# Notebook: a minibinder against a Poaceae C2 domain-containing protein

The target is a C2 domain-containing protein from Poaceae.

Target sequence: MECLLGLLKVRVVRGLNLAICDPLTHSSDPYVVLRHGSQKVKSSIRYHSINPEWNEELTLSITNMMLPVKIEVFDKDTFTKDDSMGDAEFGILDFIEIAKQELSHIGDGAVMKTIHPEEENCFATESQITWKDGKVSQDIVLKLRNTETGEIILHLQWVNIPGVAR

Starting binder, 87 residues: QEILEGLDDEELLELAEALAQFLDQKKQAANDDDDYYDFDPEIVAVLMNLLEAAERFLKENGNSDLYKEIEKIVEQIEKMLEKLKSQ

Backbone model:
């Protein structure tokens, strides 16, 4: 039995320039699916947009911080199977290790670590893990794979649950 | 173990709000035909521990600004646990 480390709050902020899945309207009906291990959570559908703004918080329970969070974007289709609009993933180890630290005297807005776009990751831009009001957060822009176009913007927060690991 | 012993009122509220959102998310998934994450013993343990901490908070902090919010979360946790036990 794996021990719970805490809750990861993933705010799915928006998508940018997502694939067009309905050529008649030149738009799509996107929604986001997050996975972590066997866990799966979904956003609502944003109709008729390739630049959807979800701004929805999806929460994952984390038992293994070595596993990535996987994201896939789908086009909702009423009568057929939903089409994939691309996917990506990101690691959470650095974020959680920093979030679990007890740091005093750190000023608001301190950058604890910067993650750079590299060939082996899905980051579209630099992503900074920052400290504010005793908590860490991270803004992430992911370049979607298996598609010609599209980015997803996320915001991470950590919820510590003291004394749950047994 | 005193799981929430070190939390002040604001930290307890943040935890309770996060878990309430998590429970709503899990309830939403169960209503979709994709209830992939419908049972996890670790989640049951978290719910039971949080219920115990929230009930202790209510017993010890009847004058807190957070009392009604925590009371609502207690009700949500109890309802979810009943559903999980009936499976």
């Amino acid at each position: 039995m794996e021990c719970l480390l805490g809750l990861l709050k993933v705010r799915v902020v928006r998508g940018l320039n997502l694939a067009i899945c309905d050529p008649l309207t030149h738009s799509s009906d996107p929604y986001v699916v997050l996975r972590h291990g066997s866990q799966k959570v979904k956003s609502s559908i944003r109709y008729h947009s390739i630049n959807p703004e979800w701004n929805e918080e999806l929460t994952l329970s984390i038992t293994n911080m070595m596993l990535p969070v996987k994201i896939e974007v789908f086009d909702k289709d009423t009568f057929t199977k939903d089409d994939s609009m691309g996917d990506a993933e990101f690691g959470i180890l650095d974020f959680i290790e920093i979030a679990k630290q007890e740091l005093s005297h750190i000023g608001d807005g301190a950058v604890m670590k910067t993650i750079h776009p590299e060939e082996e990751n899905c980051f579209a831009t630099e992503s900074q893990i920052t400290w504010k009001d005793g908590k860490v957060s991270q803004d992430i822009v992911l370049k979607l794979r298996n598609t010609e176009t599209g980015e997803i913007i996320l915001h991470l927060q950590w919820v510590n649950i003291p004394g749950v690991a047994r | 173990q005193e799981i929430l012993e070190g939390l002040d009122d604001e930290e307890l509220l943040e935890l309770a709000e996060a878990l309430a959102q998590f429970l709503d998310q899990k309830k939403q998934a169960a209503n979709d035909d994709d209830d992939y994450y419908d049972f996890d013993p670790e989640i049951v343990a978290v719910l039971m521990n949080l219920l115990e901490a929230a009930e202790r908070f209510l017993k010890e902090n009847g004058n807190s600004d957070l009392y009604k919010e925590i009371e609502k979360i207690v009700e949500q946790i109890e309802k979810m646990l009943e559903k999980l036990k009936s499976q």

Every structure and every verdict on binding below comes out of structure prediction; nothing was measured, and whether any of these designs really binds is unknown.

## The faces of helices 1 and 2

The first variant was L19->T + A45->Q, one mutation on binder helix 1 and one on helix 2. The starting design had no dependable modelled placement on the target, so what L19 and A45 touched cannot be said. Relative to that start, the pair was predicted to make a better binder, and it became the current lead. In the new model T19 made only slight contact with the target's L7, and Q45 held nothing steadily. Both positions became more polar, but contacts this sparse do not explain the gain.

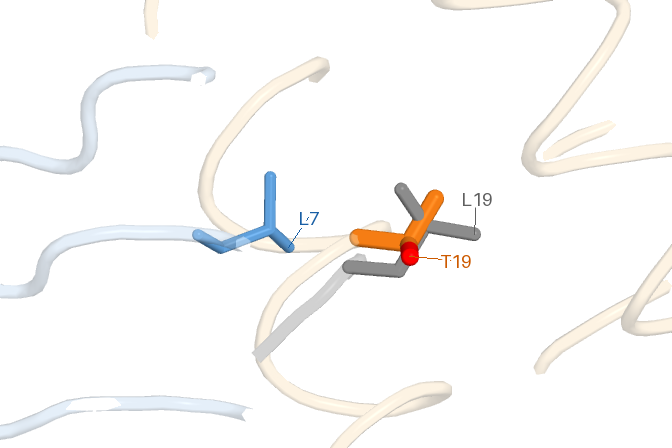
Close-up of L19->T, with the old side chain in gray, the new one in orange and the target's L7 in blue. Each close-up shows one of several predicted models, with close polar atoms joined by dashes; the discussion ignores those that don't recur across predictions.

The next variant combined A18->G on helix 1, Y36->L in the loop between helices 1 and 2, and L50->T on helix 2. In the current lead, A18 sat against the target's V159, Y36 lay against its K40 and K42, and L50 covered its I161 and P162. Engagement of the target by this variant was predicted to wane severely, and the lead stayed as it was. The model no longer gave a placement worth reading, so there are no new contacts to compare. One plausible contributor is Y36->L: leucine is greasy but lacks the aromatic ring that can rest well against lysine side chains. The three mutations were not separated.

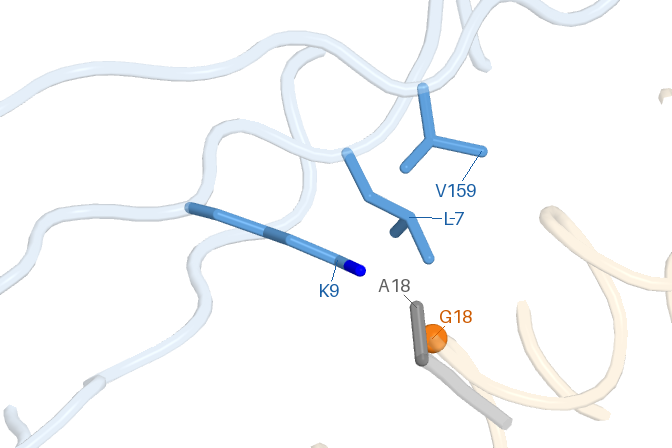
Close-up of A18->G, with the target's L7, K9 and V159 drawn.

Q21->L + F22->Q changed two neighbors on helix 1. Q21 had a light contact with the target's E57 and T59, while F22 lay against T59 and S61. Owing to this pair, the complex was predicted to weaken by a wide margin, and the lead was kept. No trustworthy pose remained for L21 or Q22. A likely reason is that glutamine at 22 gives up the aromatic surface that had covered T59 and S61, though Q21->L may have contributed too.

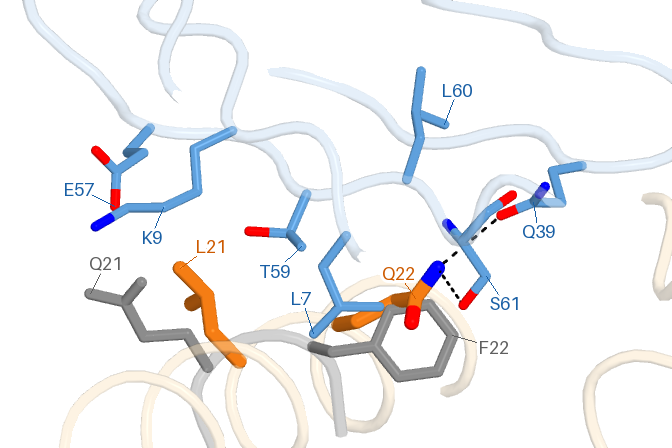
Close-up of F22->Q and Q21->L, with the target's L7, K9, Q39, E57, T59, L60 and S61 drawn.

Q25->G + L50->M came next. Q25, on helix 1, rested against the target's L58 and T59, and its side chain hydrogen-bonded to the backbone of T59. L50 again covered I161 and P162. The combination was predicted to compromise affinity for the target badly, and it was not carried forward. The model lost its confident placement. Glycine has no side chain with which to make the T59 hydrogen bond, which probably mattered; what L50->M did in its company cannot be isolated.

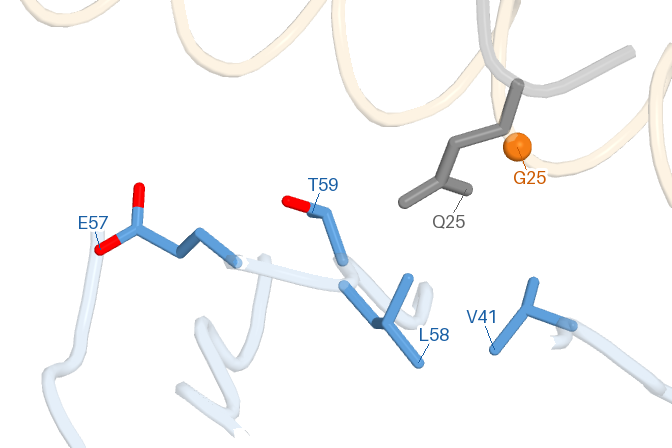
Close-up of Q25->G, with the target's V41, E57, L58 and T59 drawn.

L47->A + L50->A trimmed two leucines on helix 2. L47 lay against the target's L4, and L50 against I161 and P162. Relative to the current lead, this variant was predicted to be a much poorer binder, so the lead did not change. Neither alanine could be placed reliably on the target. Alanine is probably too small to replace the greasy surface that L47 offered L4, but the pair was tested only together.

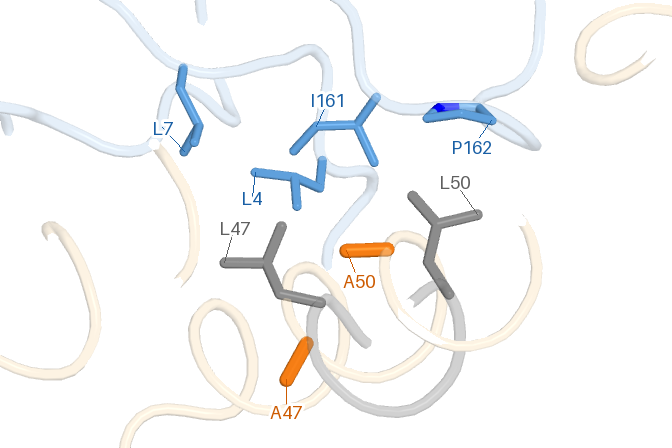
Close-up of L50->A and L47->A, with the target's L4, L7, I161 and P162 drawn.

## K135 and the loop between the helices

The next variant joined E14->D on helix 1, Y37->D in the loop and L50->G on helix 2. E14 sat against the target's K135 and formed a salt bridge with it. Y37 had no steady contact, and L50 still covered I161 and P162. Engagement of the target by this variant was predicted to intensify, and it became the current lead.

D14 kept the salt bridge with K135. D37 now lay against the target's Q39, with its side chain hydrogen-bonded to the backbone of K40, while G50 retained only a slight contact with P162. Elsewhere, the binder's L15 reached P162, Q25 reached V41 and I43 reached S61. An acidic side chain at 37 plausibly suits the positive charge around K40, but the gain belongs to the three mutations jointly.

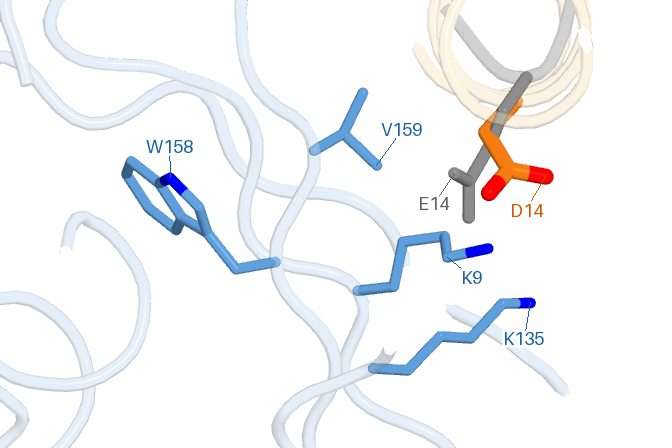
Close-up of E14->D, with the target's K9, K135, W158 and V159 drawn.

## From E57 to R166

Q21->V + V46->T touched helix 1 and helix 2. In the current lead, the side chain of Q21 hydrogen-bonded to the backbone of the target's E57, and V46 lay against L4. Owing to this pair, the complex was predicted to weaken greatly, and the lead stood. The model offered no reliable contacts for either new residue. Valine cannot make the hydrogen bond that Q21 made, a likely part of the loss, with the share due to V46->T unknown.

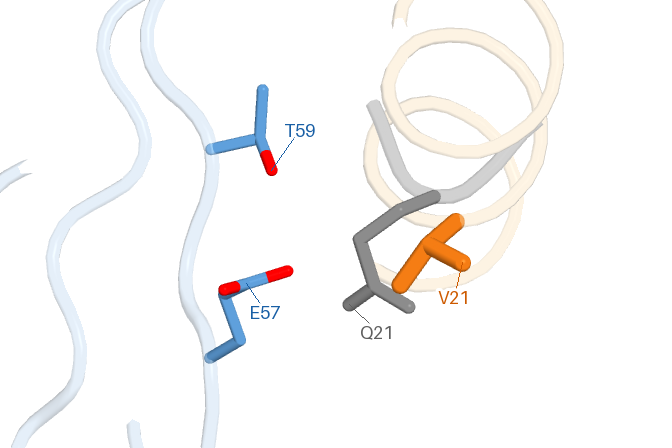
Close-up of Q21->V, the variant laid onto the earlier design's pose, with the target's E57 and T59 drawn.

L4->M + E11->V paired the loop before helix 1 with the start of that helix. The binder's L4 rested against the target's P162, and E11 made light contact with N160 and R166. The two mutations were predicted to compromise affinity for the target heavily, and they were dropped. No confident arrangement survived in the model. Valine removes a negative charge near the positively charged R166, which may have hurt; the contacts cannot separate that from any effect of methionine at 4.

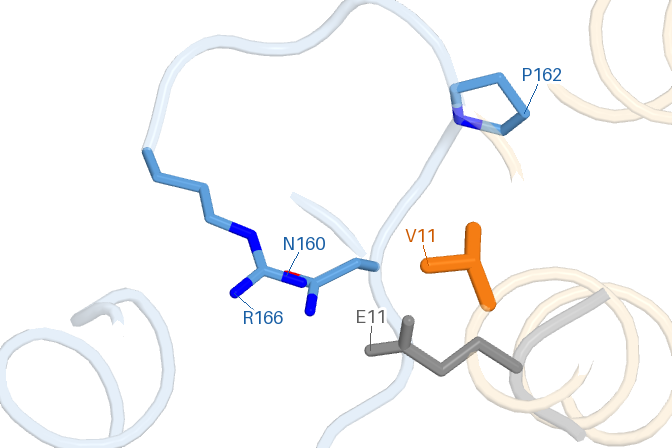
Close-up of E11->V, the variant laid onto the earlier design's pose, with the target's N160, P162 and R166 drawn.

## The basic patch around K40

D34->E + D35->P altered two acidic neighbors in the loop between the helices. D34 formed salt bridges with the target's K40 and K42. D35 formed them with R35 and K40, and also lay against K40. Relative to the current lead, this variant was predicted to be a poorer binder, by a plain margin rather than a large one, and the lead was retained.

Here the pose remained readable. E34 kept both salt bridges, whereas P35 touched nothing steadily. The likelier cause is therefore D35->P, since proline has no charge to offer R35 and K40, although D34->E was not tested alone.

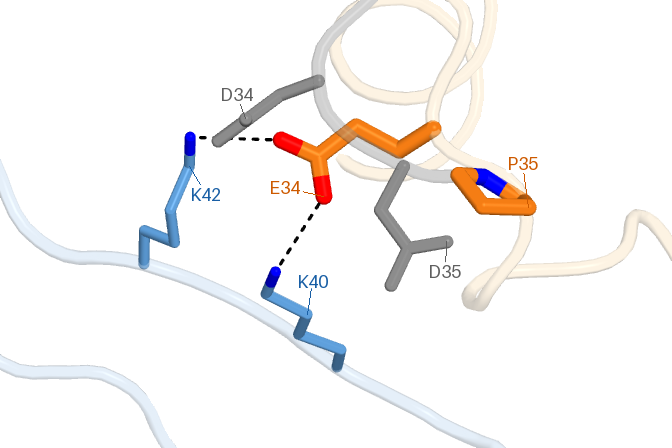
Close-up of D34->E and D35->P, the old binder laid onto the new pose, with the target's K40 and K42 drawn.

## Between V159, L4 and S61

A18->M + L47->Q returned to the two helix faces. A18 sat against the target's V159, and L47 now lay against L4, L7 and I161. Engagement of the target by this variant was predicted to collapse, and the lead remained in place. The model had no dependable position for M18 or Q47. Glutamine is a poor polar substitute for leucine among the greasy L4, L7 and I161, which may explain part of the loss; the bulkier M18 may also have contributed.

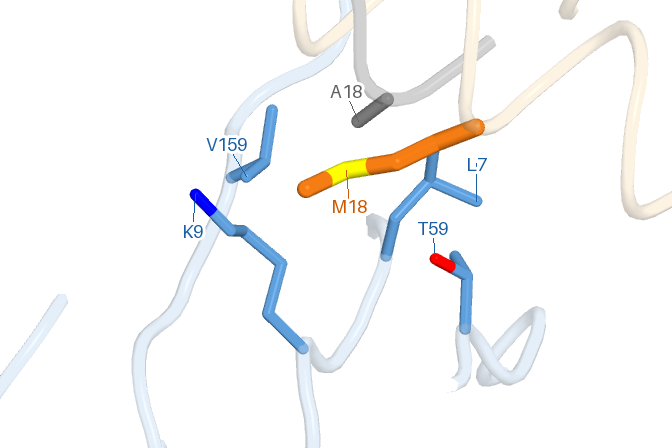
Close-up of A18->M, with the target's L7, K9, T59 and V159 drawn.

L4->Y + F22->Y placed a tyrosine in the loop before helix 1 and another on helix 1. The binder's L4 rested against the target's P162, while F22 covered T59 and S61. Owing to this pair, the complex was predicted to strengthen, and the variant became the current lead.

Y4 stayed against P162. Y22 kept T59 and S61 and added a hydrogen bond to S61. The binder's E5 also gained contact with P162 and a backbone-to-backbone hydrogen bond with G163, while L47 lost its contact with I161. Tyrosine at 22 probably helped by keeping the aromatic ring and adding a polar hydroxyl, but the benefit was seen only with both mutations present.

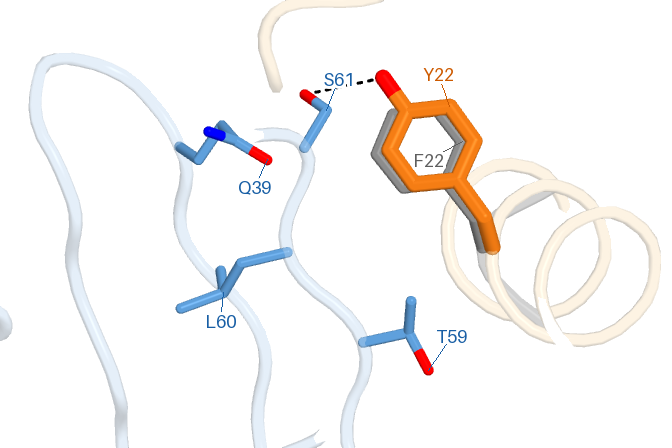
Close-up of F22->Y, with the target's Q39, T59, L60 and S61 drawn.

## P162, K135 and a site on helix 3

The next variant carried L7->Q before helix 1, D14->M on helix 1 and D40->Y in the loop between helices 1 and 2. L7 rested against the target's N160, I161 and P162. D14 held its salt bridge with K135, and D40 sat uncomfortably close to the target's E2, another negative charge. Together these mutations were predicted to compromise affinity for the target severely, and the lead was unchanged. The modelled pose could no longer be trusted. Methionine cannot form a salt bridge with K135, a plausible reason for some of the loss. Removing the like charge at 40 did not rescue the variant.

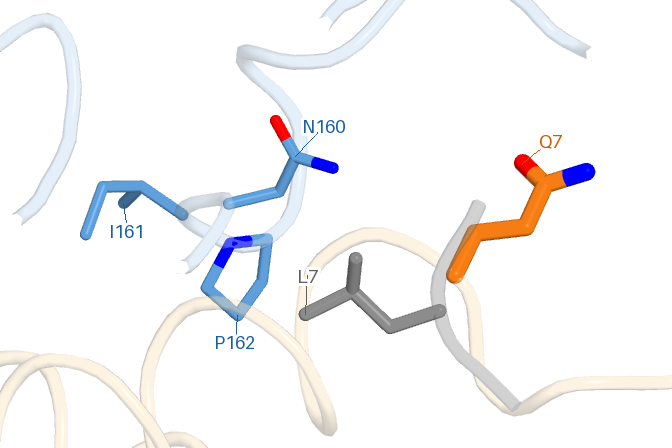
Close-up of L7->Q, the variant laid onto the earlier design's pose, with the target's N160, I161 and P162 drawn.

D34->E + M80->V combined the loop between helices 1 and 2 with a position on helix 3. D34 formed salt bridges with the target's K40 and K42; M80 had no steady contact. Relative to the current lead, the variant was predicted to be a better binder, and it took over as lead. E34 no longer held a steady contact, and V80 had none either. The one contact gained was between the binder's Y22 and the target's L60. That does not clearly explain the improvement, especially with two salt bridges gone.

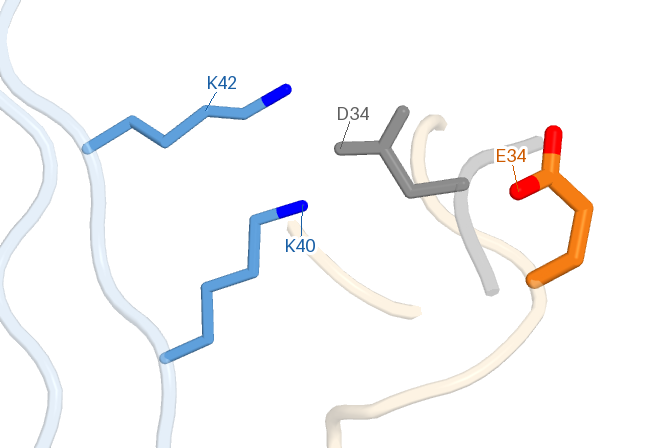
Close-up of D34->E, with the target's K40 and K42 drawn.

## Helix 2 at L4 and S61

D9->I + I43->V changed the start of helix 1 and a position on helix 2. D9 had no steady contact, while I43 lay against the target's L4 and S61. Engagement of the target by this variant was predicted to wane, plainly but not drastically, and the lead stayed put. I9 still touched nothing steadily. V43 kept L4 but lost S61, Y22 lost L60, and the binder's E10 lost its salt bridge with K135. Valine's smaller side chain could account for the lost S61 contact, but the contacts do not show which mutation lowered the prediction.

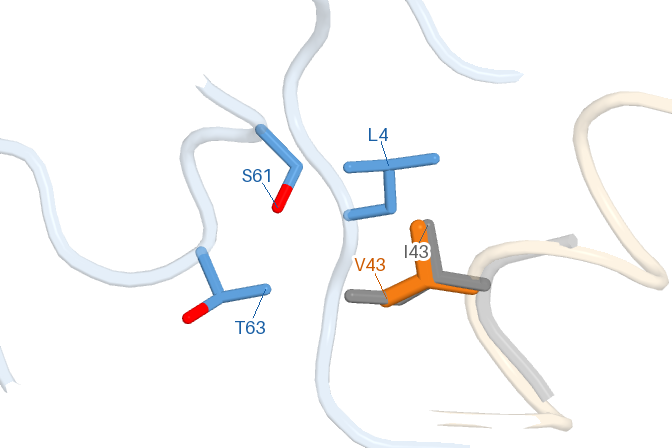
Close-up of I43->V, with the target's L4, S61 and T63 drawn.

Q28->R + I43->V tried the same helix 2 mutation with a different partner on helix 1. Q28 had no steady contact, and I43 again lay against L4 and S61. Owing to this pair, the complex was predicted to stay about as strong as before, so the lead was not replaced. R28 found no steady partner. V43 again kept L4 and lost S61, and Y22 again lost L60. Those losses were therefore compatible with nearly unchanged predicted binding, which makes I43->V alone a less likely cause of the previous decline.

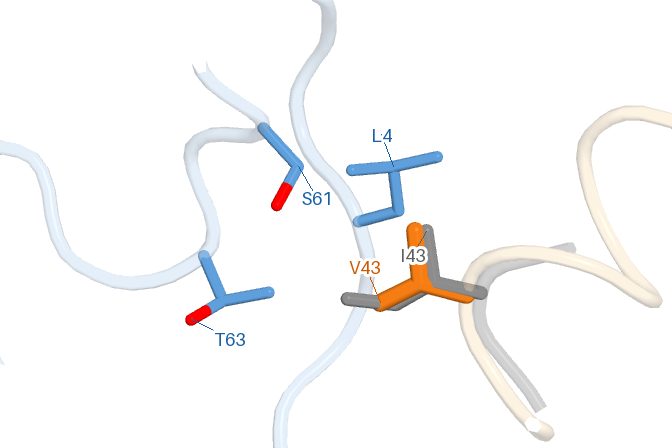
Close-up of I43->V, with the target's L4, S61 and T63 drawn.

## The complete interface

The best design overall was the D34->E + M80->V variant, which also carried every mutation accepted before it. It was predicted to bind far better than the start, with a confident modelled interface.

Final binder: QEIYEGLDDEELLDLAEATAQYLDQKKQAANDDEDYDDFDPEIVQVLMNGLEAAERFLKENGNSDLYKEIEKIVEQIEKVLEKLKSQ

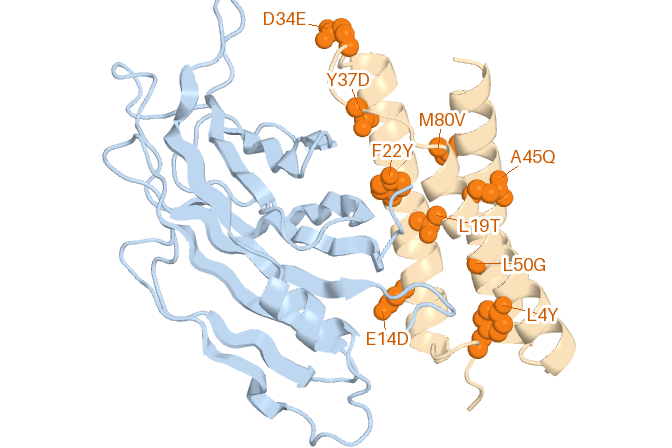
The whole final complex, with the target in pale blue, the binder in pale orange and the side chains that differ from the start shown as orange spheres.

## What this target wants from a binder

The predictions favor a greasy and aromatic lead-in to helix 1. Y4 and L7 both meet the target's P162; L7->Q failed, though in company. Just beyond, acids suit the basic residues: E10 and D14 pair with K135, and E11 with R166. Either acid served at 14, while methionine appeared only in a failed combination.

Along helix 1, alanine at 18 fits against V159; glycine and methionine both came with heavy predicted losses. Positions 21 and 25 favor glutamine, whose side chain hydrogen-bonds to the backbones of E57 and T59. Position 22 favors an aromatic residue, with tyrosine in the best design.

Near K40, an acid at 33 and an aromatic at 36 carry the final contacts. Proline at 35 is best avoided, while glutamate at 34 is acceptable even without a steady contact. On helix 2, greasy side chains at 43, 46 and 47 suit L4. Valine at 43 seems tolerable, but threonine at 46 and alanine or glutamine at 47 occurred only in much poorer variants.

Position 50 calls for caution. Threonine, methionine and alanine each appeared in failures, yet glycine was part of a success, so a large side chain there is not essential. Since most mutations were tested in groups, these are preferences to test singly, not settled rules.